# Side-chain preferences of an antibody Fv against a carrier domain-containing protein

An aspartate projecting from a helix, between small alanines and an isoleucine, marked the modelled binding site on the target, a carrier domain-containing protein from Phyllobacteriaceae. All structures and effects were computed by comparing predicted interfaces, and none was measured.

Target sequence: MHLDKTHAVRAALSDLLIERGQSPHFGDTDSLFDSGRLDSLAAVKLLMMLESEFGLDLSDPDFEIARIDSLAAILDLVGEGAPA

Starting Fv: VH: QVQLVQSGAEVKKPGASVKVSCKASGYGANLNYIHWVRQAPGQGLEWMGRIYLSVNLIKYAPRLQDRVTMTRDTSTSTVYMELSSLRSEDTAVYYCARDPYDEDDTFTGMAYWGQGTTVTVSS VL: DVVMTQSPLSLPVTLGQPASISCKSSQSLEFDEGDNGLNWFQQRPGQSPRRLIYKASNRSSGVPDRFSGSGSGTDFTLKISRVEAEDVGVYYCMQLRQFPFTFGQGTRLEIK

Predicted complex (target, then binder):
Amino acid sequence: MHLDKTHAVRAALSDLLIERGQSPHFGDTDSLFDSGRLDSLAAVKLLMMLESEFGLDLSDPDFEIARIDSLAAILDLVGEGAPA
Amino acid sequence: QVQLVQSGAEVKKPGASVKVSCKASGYGANLNYIHWVRQAPGQGLEWMGRIYLSVNLIKYAPRLQDRVTMTRDTSTSTVYMELSSLRSEDTAVYYCARDPYDEDDTFTGMAYWGQGTTVTVSS
Amino acid sequence: DVVMTQSPLSLPVTLGQPASISCKSSQSLEFDEGDNGLNWFQQRPGQSPRRLIYKASNRSSGVPDRFSGSGSGTDFTLKISRVEAEDVGVYYCMQLRQFPFTFGQGTRLEIK
Repeated sequence: MHLDKTHAVRAALSDLLIERGQSPHFGDTDSLFDSGRLDSLAAVKLLMMLESEFGLDLSDPDFEIARIDSLAAILDLVGEGAPA
Repeated sequence: QVQLVQSGAEVKKPGASVKVSCKASGYGANLNYIHWVRQAPGQGLEWMGRIYLSVNLIKYAPRLQDRVTMTRDTSTSTVYMELSSLRSEDTAVYYCARDPYDEDDTFTGMAYWGQGTTVTVSS
Repeated sequence: DVVMTQSPLSLPVTLGQPASISCKSSQSLEFDEGDNGLNWFQQRPGQSPRRLIYKASNRSSGVPDRFSGSGSGTDFTLKISRVEAEDVGVYYCMQLRQFPFTFGQGTRLEIK
């Protein structure tokens, strides 16, 4: 449900952060890519996870890295920020 | 609150496989990593890897990655560790350990531990 | 792999006296924002390990005040201000900075 998706995405981001020597601690709206905490390799890994686990459509030609720059943005992108 | 209950002791011959289960219960049981850690008799602790219960996030220790497989059953909140091609050196107590349910930090690590599963590999 | 070296490996202590255990890592455990990926665990005889300290200095819930952790970078210390009989066991540091995660060899604490 909502909490399950939030925690799974947070776990994935934390893995990517520790792989880059960054703190795994971050606020929901903290910039993760524009800030330099995560790099383009981390973005690819994250997008693959979002596609495989949450059905994100990576074929969208309008896709931009800014859409995944924070936990909050990622949750909006995968469409389950506030389930009924 | 959070509990981790592991399957019972196993006795195996060299070359066999063993599959140990770890059932998580309590609040947030599906919401973080479960690690596997083993301890040979009279020895220290060895991290084997971790698996997230509800999604496919798995990391193996490189030394074991060719022989260990971790799987999960989200509907029963259970993770499994299977170790193949067993050797006498694999005789150990195998623990599962879960990261705390904490919105701020998934890397504080291994706050809750199962009771351990003794695996004996004897020729 | 990050090598974690504990000292001493055996620590006889008089009941009621302080104890100190050192843990040194082969690489810095400090993240870019200053946190350290270092935990301490206690294993009493015949029991599962129990987390005492996370992120070098934060005491886990239910752990008595007599336990404290300090240090940063490559040098870390676990202190017990006043050893009690129930503190007998083996103490492990563990780094969570870099995969694979690794433990120190353990320090056996005994009452002499």

Binder residues carry the prefix H: (heavy chain) or L: (light chain) and are numbered sequentially along each chain. Unprefixed residues belong to the target. Each round started from the best design so far, called the parent sequence.

## 1. H:Asp104 to Arg

H:Asp104, in CDR-H3, had no stable contact with the target. Applied to the parent sequence, its substitution by Arg was predicted to be binding-neutral. Arginine found no partner either, which probably explained why reversing the charge mattered so little.

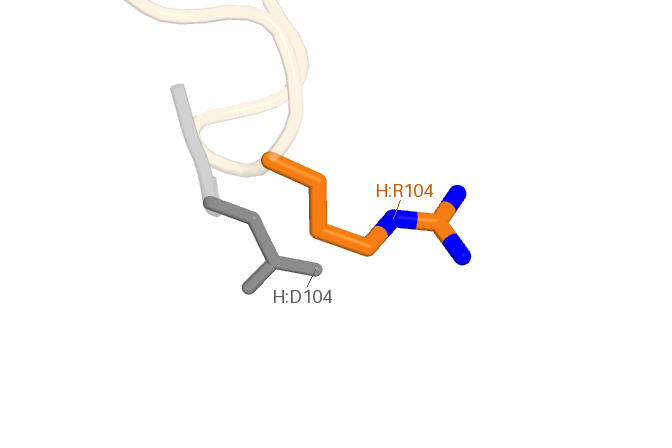
H:Asp104 to Arg, with the old side chain (gray) overlaid on the new (orange) and no target residue (otherwise blue) near enough to draw. In every panel, a dashed line is a polar contact in that particular model; a bond that most other predictions lack is treated as absent in the text.

## 2. L:Phe31 to Trp

L:Phe31, in CDR-L1, lay against the target loop at Gln22, Ser23 and Pro24. Trp, when placed here, favorably shifted predicted binding and was carried forward. The indole covered Ser23, Pro24 and His25, suggesting that a broader ring better matched the neighboring proline and histidine.

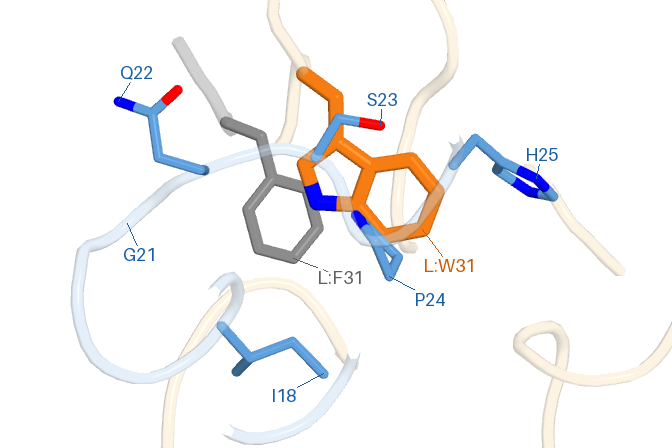
L:Phe31 to Trp beside target Gln22, Ser23, Pro24 and His25.

## 3. L:Phe99 to Gly

L:Phe99, in CDR-L3, rested on Ile18 and Glu19 of the helix. Introduced into this binder, Gly was a setback for modelled binding. Only a glancing contact with Ile18 remained, so the likely cost was the loss of nonpolar cover over the helix.

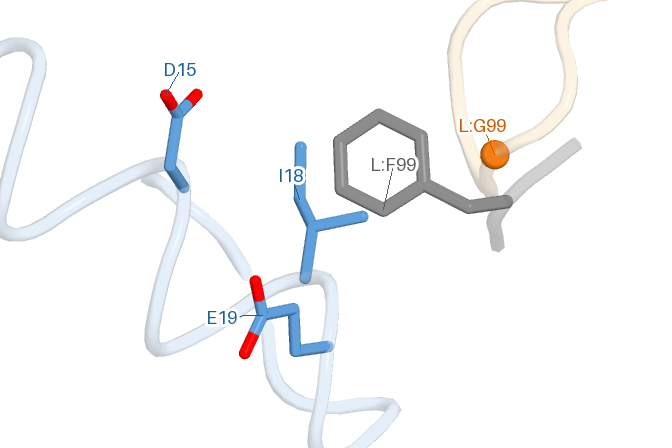
L:Phe99 to Gly beside target Asp15, Ile18 and Glu19.

## 4. H:Tyr33 to Asp and L:Phe99 to Leu

H:Tyr33, in CDR-H1, contacted Ala11 and hydrogen-bonded to Asp15, while L:Phe99 covered Ile18 and Glu19. If both substitutions were made, binding would be expected to be severely compromised. The variant could not be placed reliably, leaving its contacts unknown. A carboxylate facing Asp15 might have been repelled, but neither substitution could be blamed alone.

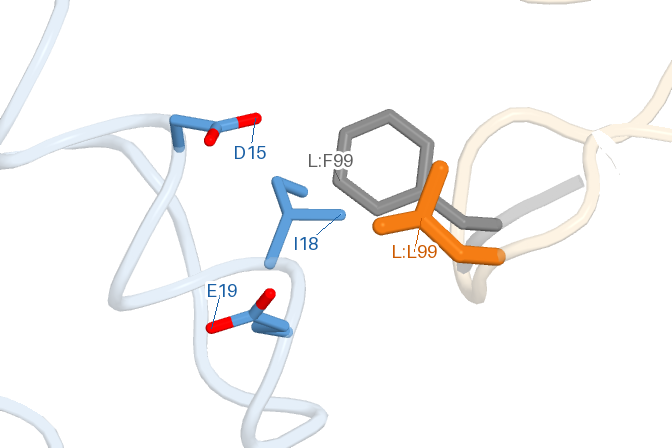
L:Phe99 to Leu with target Asp15, Ile18 and Glu19.

## 5. L:Asp35 to Thr

L:Asp35, in CDR-L1, only grazed His25. According to the prediction, Thr made the binder no better or worse at holding the target. It remained equally peripheral, and a new hydrogen bond from L:Glu33 to Ser23 brought no evident benefit.

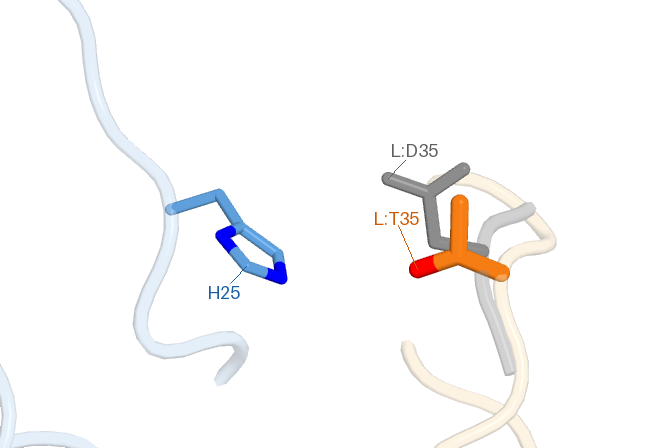
L:Asp35 to Thr near target His25.

## 6. L:Lys55 to Arg and L:Phe99 to Tyr

L:Lys55, in CDR-L2, scarcely reached His25, and L:Phe99 lay on Ile18 and Glu19. Applied together, the substitutions were computed to be binding-neutral and were not kept. The arginine settled against His25, while the tyrosine retained Ile18 and exchanged the Glu19 contact for a hydrogen bond to Asp15. The cost of desolvating polar groups may have offset these gains.

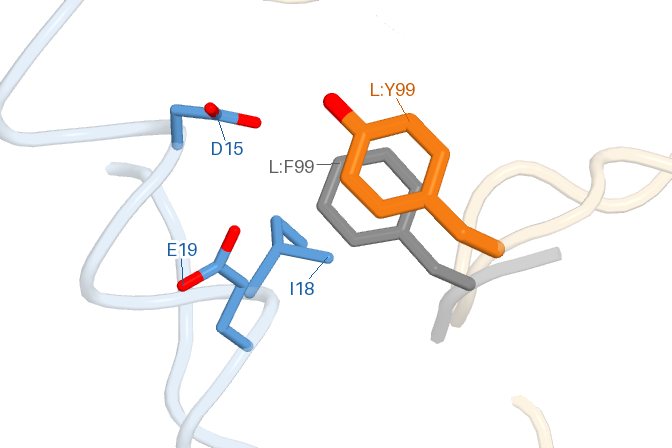
L:Phe99 to Tyr beside target Asp15, Ile18 and Glu19.

## 7. H:Tyr33 to Leu

H:Tyr33 lay against Ala11 and Asp15, hydrogen-bonding to the latter. Leu, when placed in the parent sequence, unfavorably shifted predicted binding. It made no lasting contact, and H:Leu57 lost Ala11 and Met49, although L:Glu33 gained a salt bridge to Arg37. Leucine presumably lacked both the reach and the hydroxyl to engage Asp15.

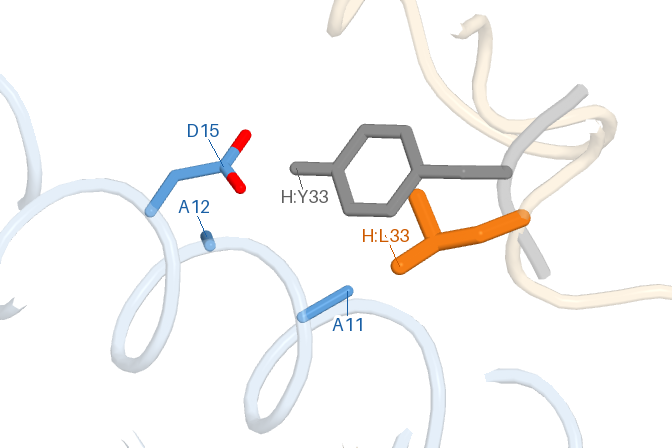
H:Tyr33 to Leu with target Ala11, Ala12 and Asp15.

## 8. H:Glu103 to Pro and L:Ser60 to Ala

H:Glu103, in CDR-H3, brushed His7 and Arg10, whereas L:Ser60, in CDR-L2, had no persistent contact. Introduced together, the substitutions were a predicted improvement, and both entered the parent sequence. The backbone of H:Pro103 hydrogen-bonded to Arg10, while L:Ala60 stayed off the target. Proline may have stiffened the loop in a suitable shape, although its contribution was not isolated.

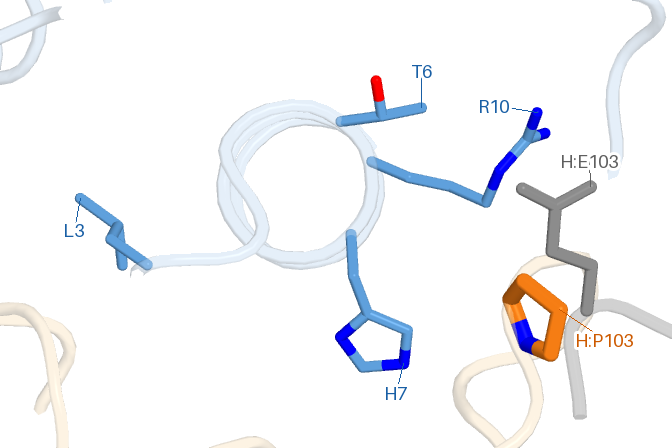
H:Glu103 to Pro with target Leu3, Thr6, His7 and Arg10.

## 9. H:Thr106 to Val

H:Thr106, in CDR-H3, sat against His7, Arg10 and Ala11. If it were changed to Val, modelled binding would probably be untouched. The similarly shaped valine kept these neighbors, suggesting that shape mattered more here than the hydroxyl.

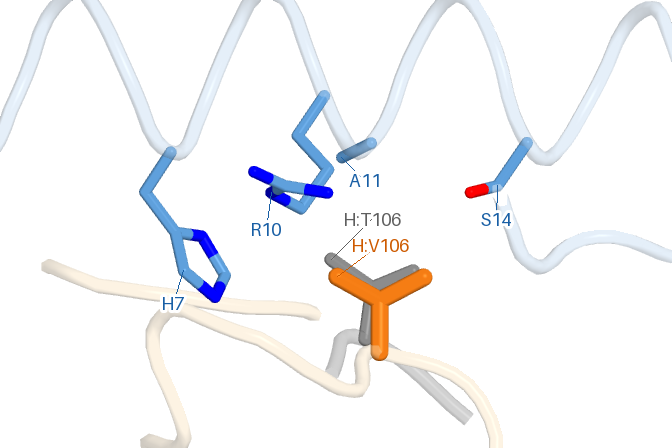
H:Thr106 to Val among target His7, Arg10, Ala11 and Ser14.

## 10. H:Tyr33 to Ile

H:Tyr33 still touched Ala11 and hydrogen-bonded to Asp15. According to the prediction, Ile made the binder far worse at holding the target. Isoleucine maintained neither contact, and H:Tyr52 no longer rested on Ala8. Like leucine, it appeared unable to span the gap to the helix.

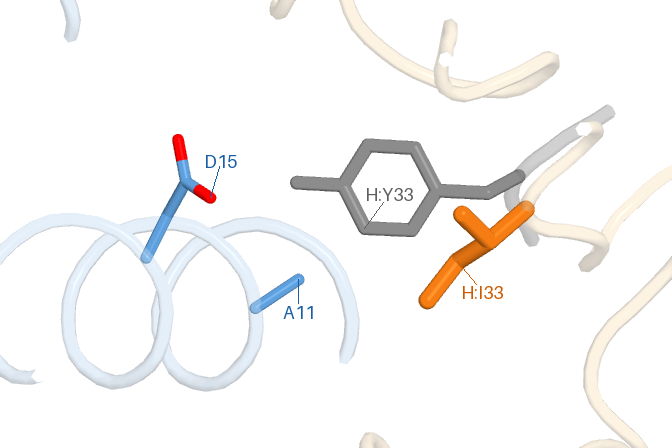
H:Tyr33 to Ile with target Ala11 and Asp15.

## 11. H:Asn32 to Val

H:Asn32, in CDR-H1, leaned on His7. Applied to the parent sequence, Val was predicted to favor binding and was retained. Valine had no consistent target contact, so the contacts did not explain the gain, although an effect on loop conformation was possible.

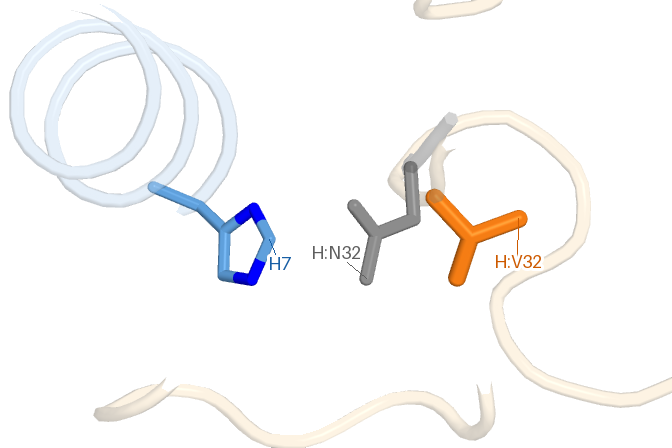
H:Asn32 to Val near target His7.

## 12. L:Asn36 to Tyr

L:Asn36, in CDR-L1, had no regular partner on the target. Tyr, when placed here, left predicted binding where it was. Even this larger side chain formed no stable contact, suggesting a position outside the binding surface.

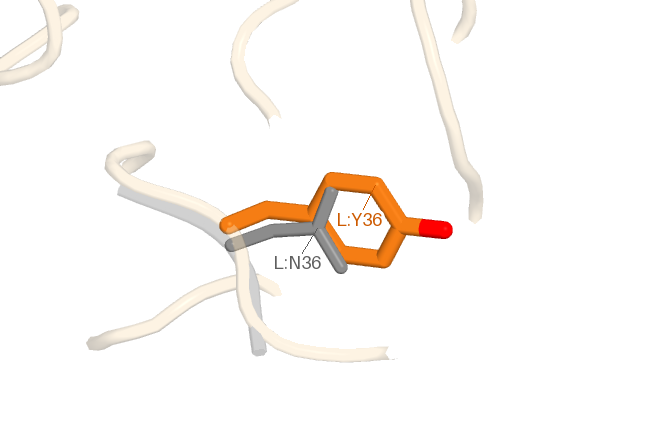
L:Asn36 to Tyr, with no target residue near enough to draw.

## 13. L:Asp35 to Thr

L:Asp35 still skimmed His25 in the updated parent sequence. Introduced into this binder, Thr was a setback for predicted binding, unlike in round 5. Its own contact was unchanged, but H:Asp105 lost its hydrogen bond to His25, and packing lapsed between H:Tyr52 and His7 and between H:Thr106 and Ala11. New contacts from H:Tyr33 to the Ala11 backbone and from H:Phe107 to His25 apparently did not compensate. The effect seemed indirect and dependent on the surrounding sequence.

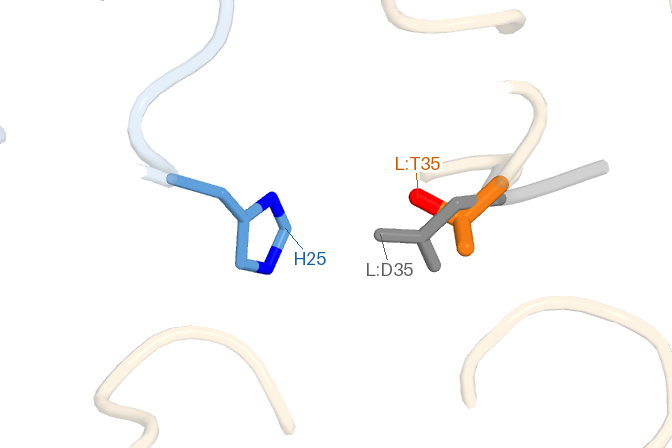
L:Asp35 to Thr beside target His25.

## 14. H:Phe107 to Tyr

H:Phe107, in CDR-H3, nestled among Ser14, Ile18 and Pro24. If Tyr were substituted, binding would be expected to remain much the same. The ring kept these neighbors and added a hydrogen bond to Asp15. As in round 6, an extra donor may have offered little to an aspartate that already had partners.

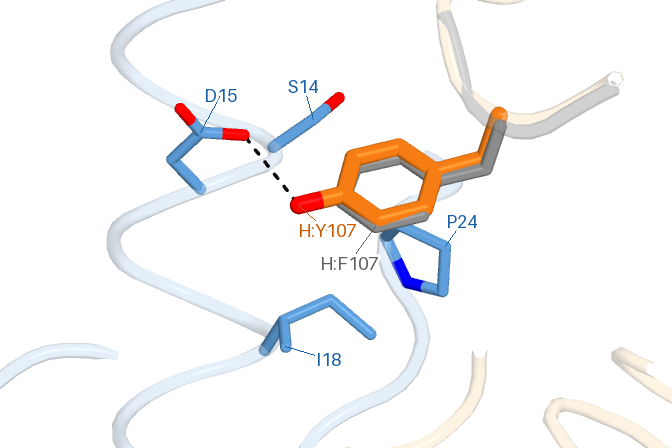
H:Phe107 to Tyr among target Ser14, Asp15, Ile18 and Pro24.

## 15. L:Arg97 to Asp

L:Arg97, in CDR-L3, hydrogen-bonded to the backbone of Gly21. According to the prediction, Asp made the binder much worse at holding the target. It merely grazed Ile18, and heavy-chain contacts rearranged, with H:Leu31 and H:Tyr52 losing hydrogen bonds to His7 as H:Tyr101 gained one. A short carboxylate probably could not replace a long donor, and its charge may have suited this acidic surface poorly.

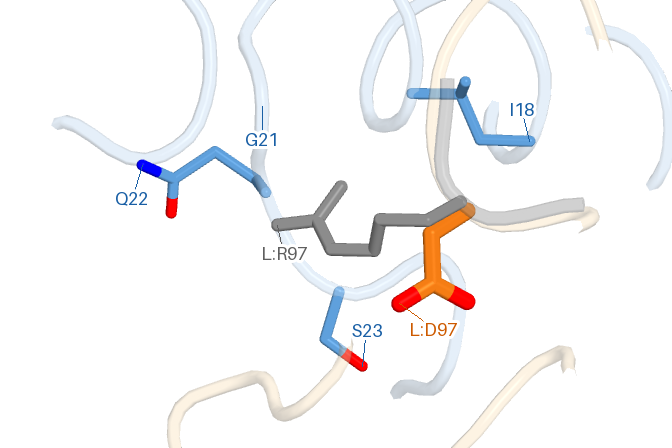
L:Arg97 to Asp with target Ile18, Gly21, Gln22 and Ser23.

## 16. H:Tyr33 to Leu

H:Tyr33, now next to H:Val32, still bridged Ala11 and Asp15. Applied to this parent sequence, Leu strongly disfavored predicted binding, a larger penalty than in round 7. Leucine again failed to engage the target. Hydrogen bonds from H:Asp102 to His7 and from H:Asp105 to His25 also disappeared, as did the contact of H:Thr106 with Ala11, suggesting that the tyrosine helped seat CDR-H3.

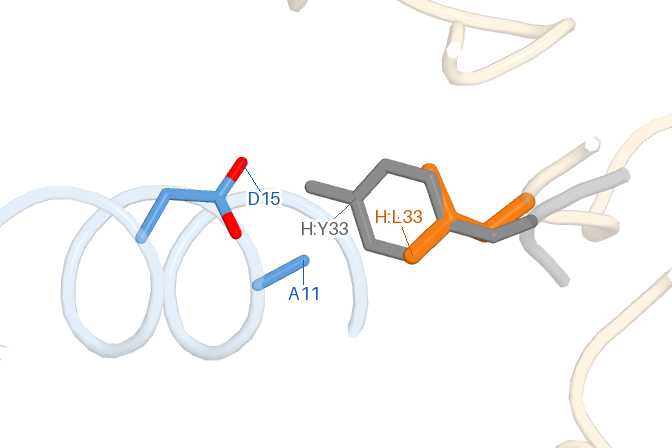
H:Tyr33 to Leu with target Ala11 and Asp15.

## The best design and the target's preferences

The best design came from round 11 and carried L:Phe31 to Trp, H:Glu103 to Pro, L:Ser60 to Ala and H:Asn32 to Val. Its predicted binding ranked far above that of the starting Fv, and its interface was modelled with moderate confidence.

Final Fv: VH: QVQLVQSGAEVKKPGASVKVSCKASGYGANLVYIHWVRQAPGQGLEWMGRIYLSVNLIKYAPRLQDRVTMTRDTSTSTVYMELSSLRSEDTAVYYCARDPYDPDDTFTGMAYWGQGTTVTVSS VL: DVVMTQSPLSLPVTLGQPASISCKSSQSLEWDEGDNGLNWFQQRPGQSPRRLIYKASNRASGVPDRFSGSGSGTDFTLKISRVEAEDVGVYYCMQLRQFPFTFGQGTRLEIK

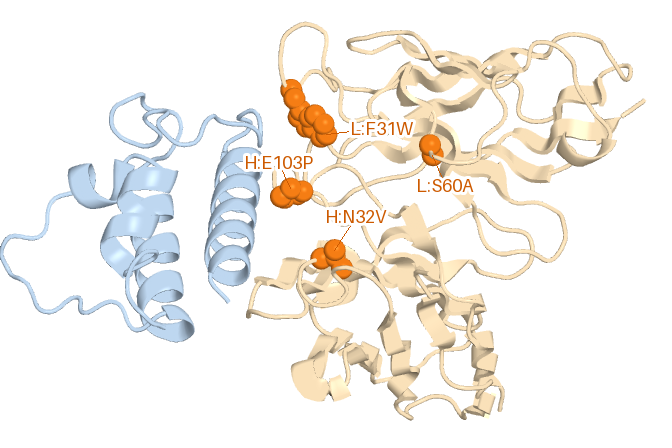
The final complex, with the target pale blue, the binder pale orange and side chains that differ from the start as orange spheres.

Along the helix, the predictions favored tyrosine at H:33, reaching over Ala11 to Asp15, and an aromatic ring at L:99 over Ile18. At the adjoining loop, they favored a long, positive donor at L:97 for the Gly21 backbone and a broad indole at L:31 against Pro24 and His25. Phe or Tyr served at H:107, and Thr or Val at H:106. H:Tyr52 and the salt bridges from H:Arg50 to Asp15 and from H:Lys59 to Glu19 also belonged to the modelled interface but were never varied.

The predictions further preferred valine at H:32, and proline at H:103 together with alanine at L:60. Extra hydrogen bonds to Asp15 brought no evident gain. The substitutions to avoid were aliphatic residues at H:33, glycine at L:99, aspartate at L:97 and, in the final background, threonine at L:35.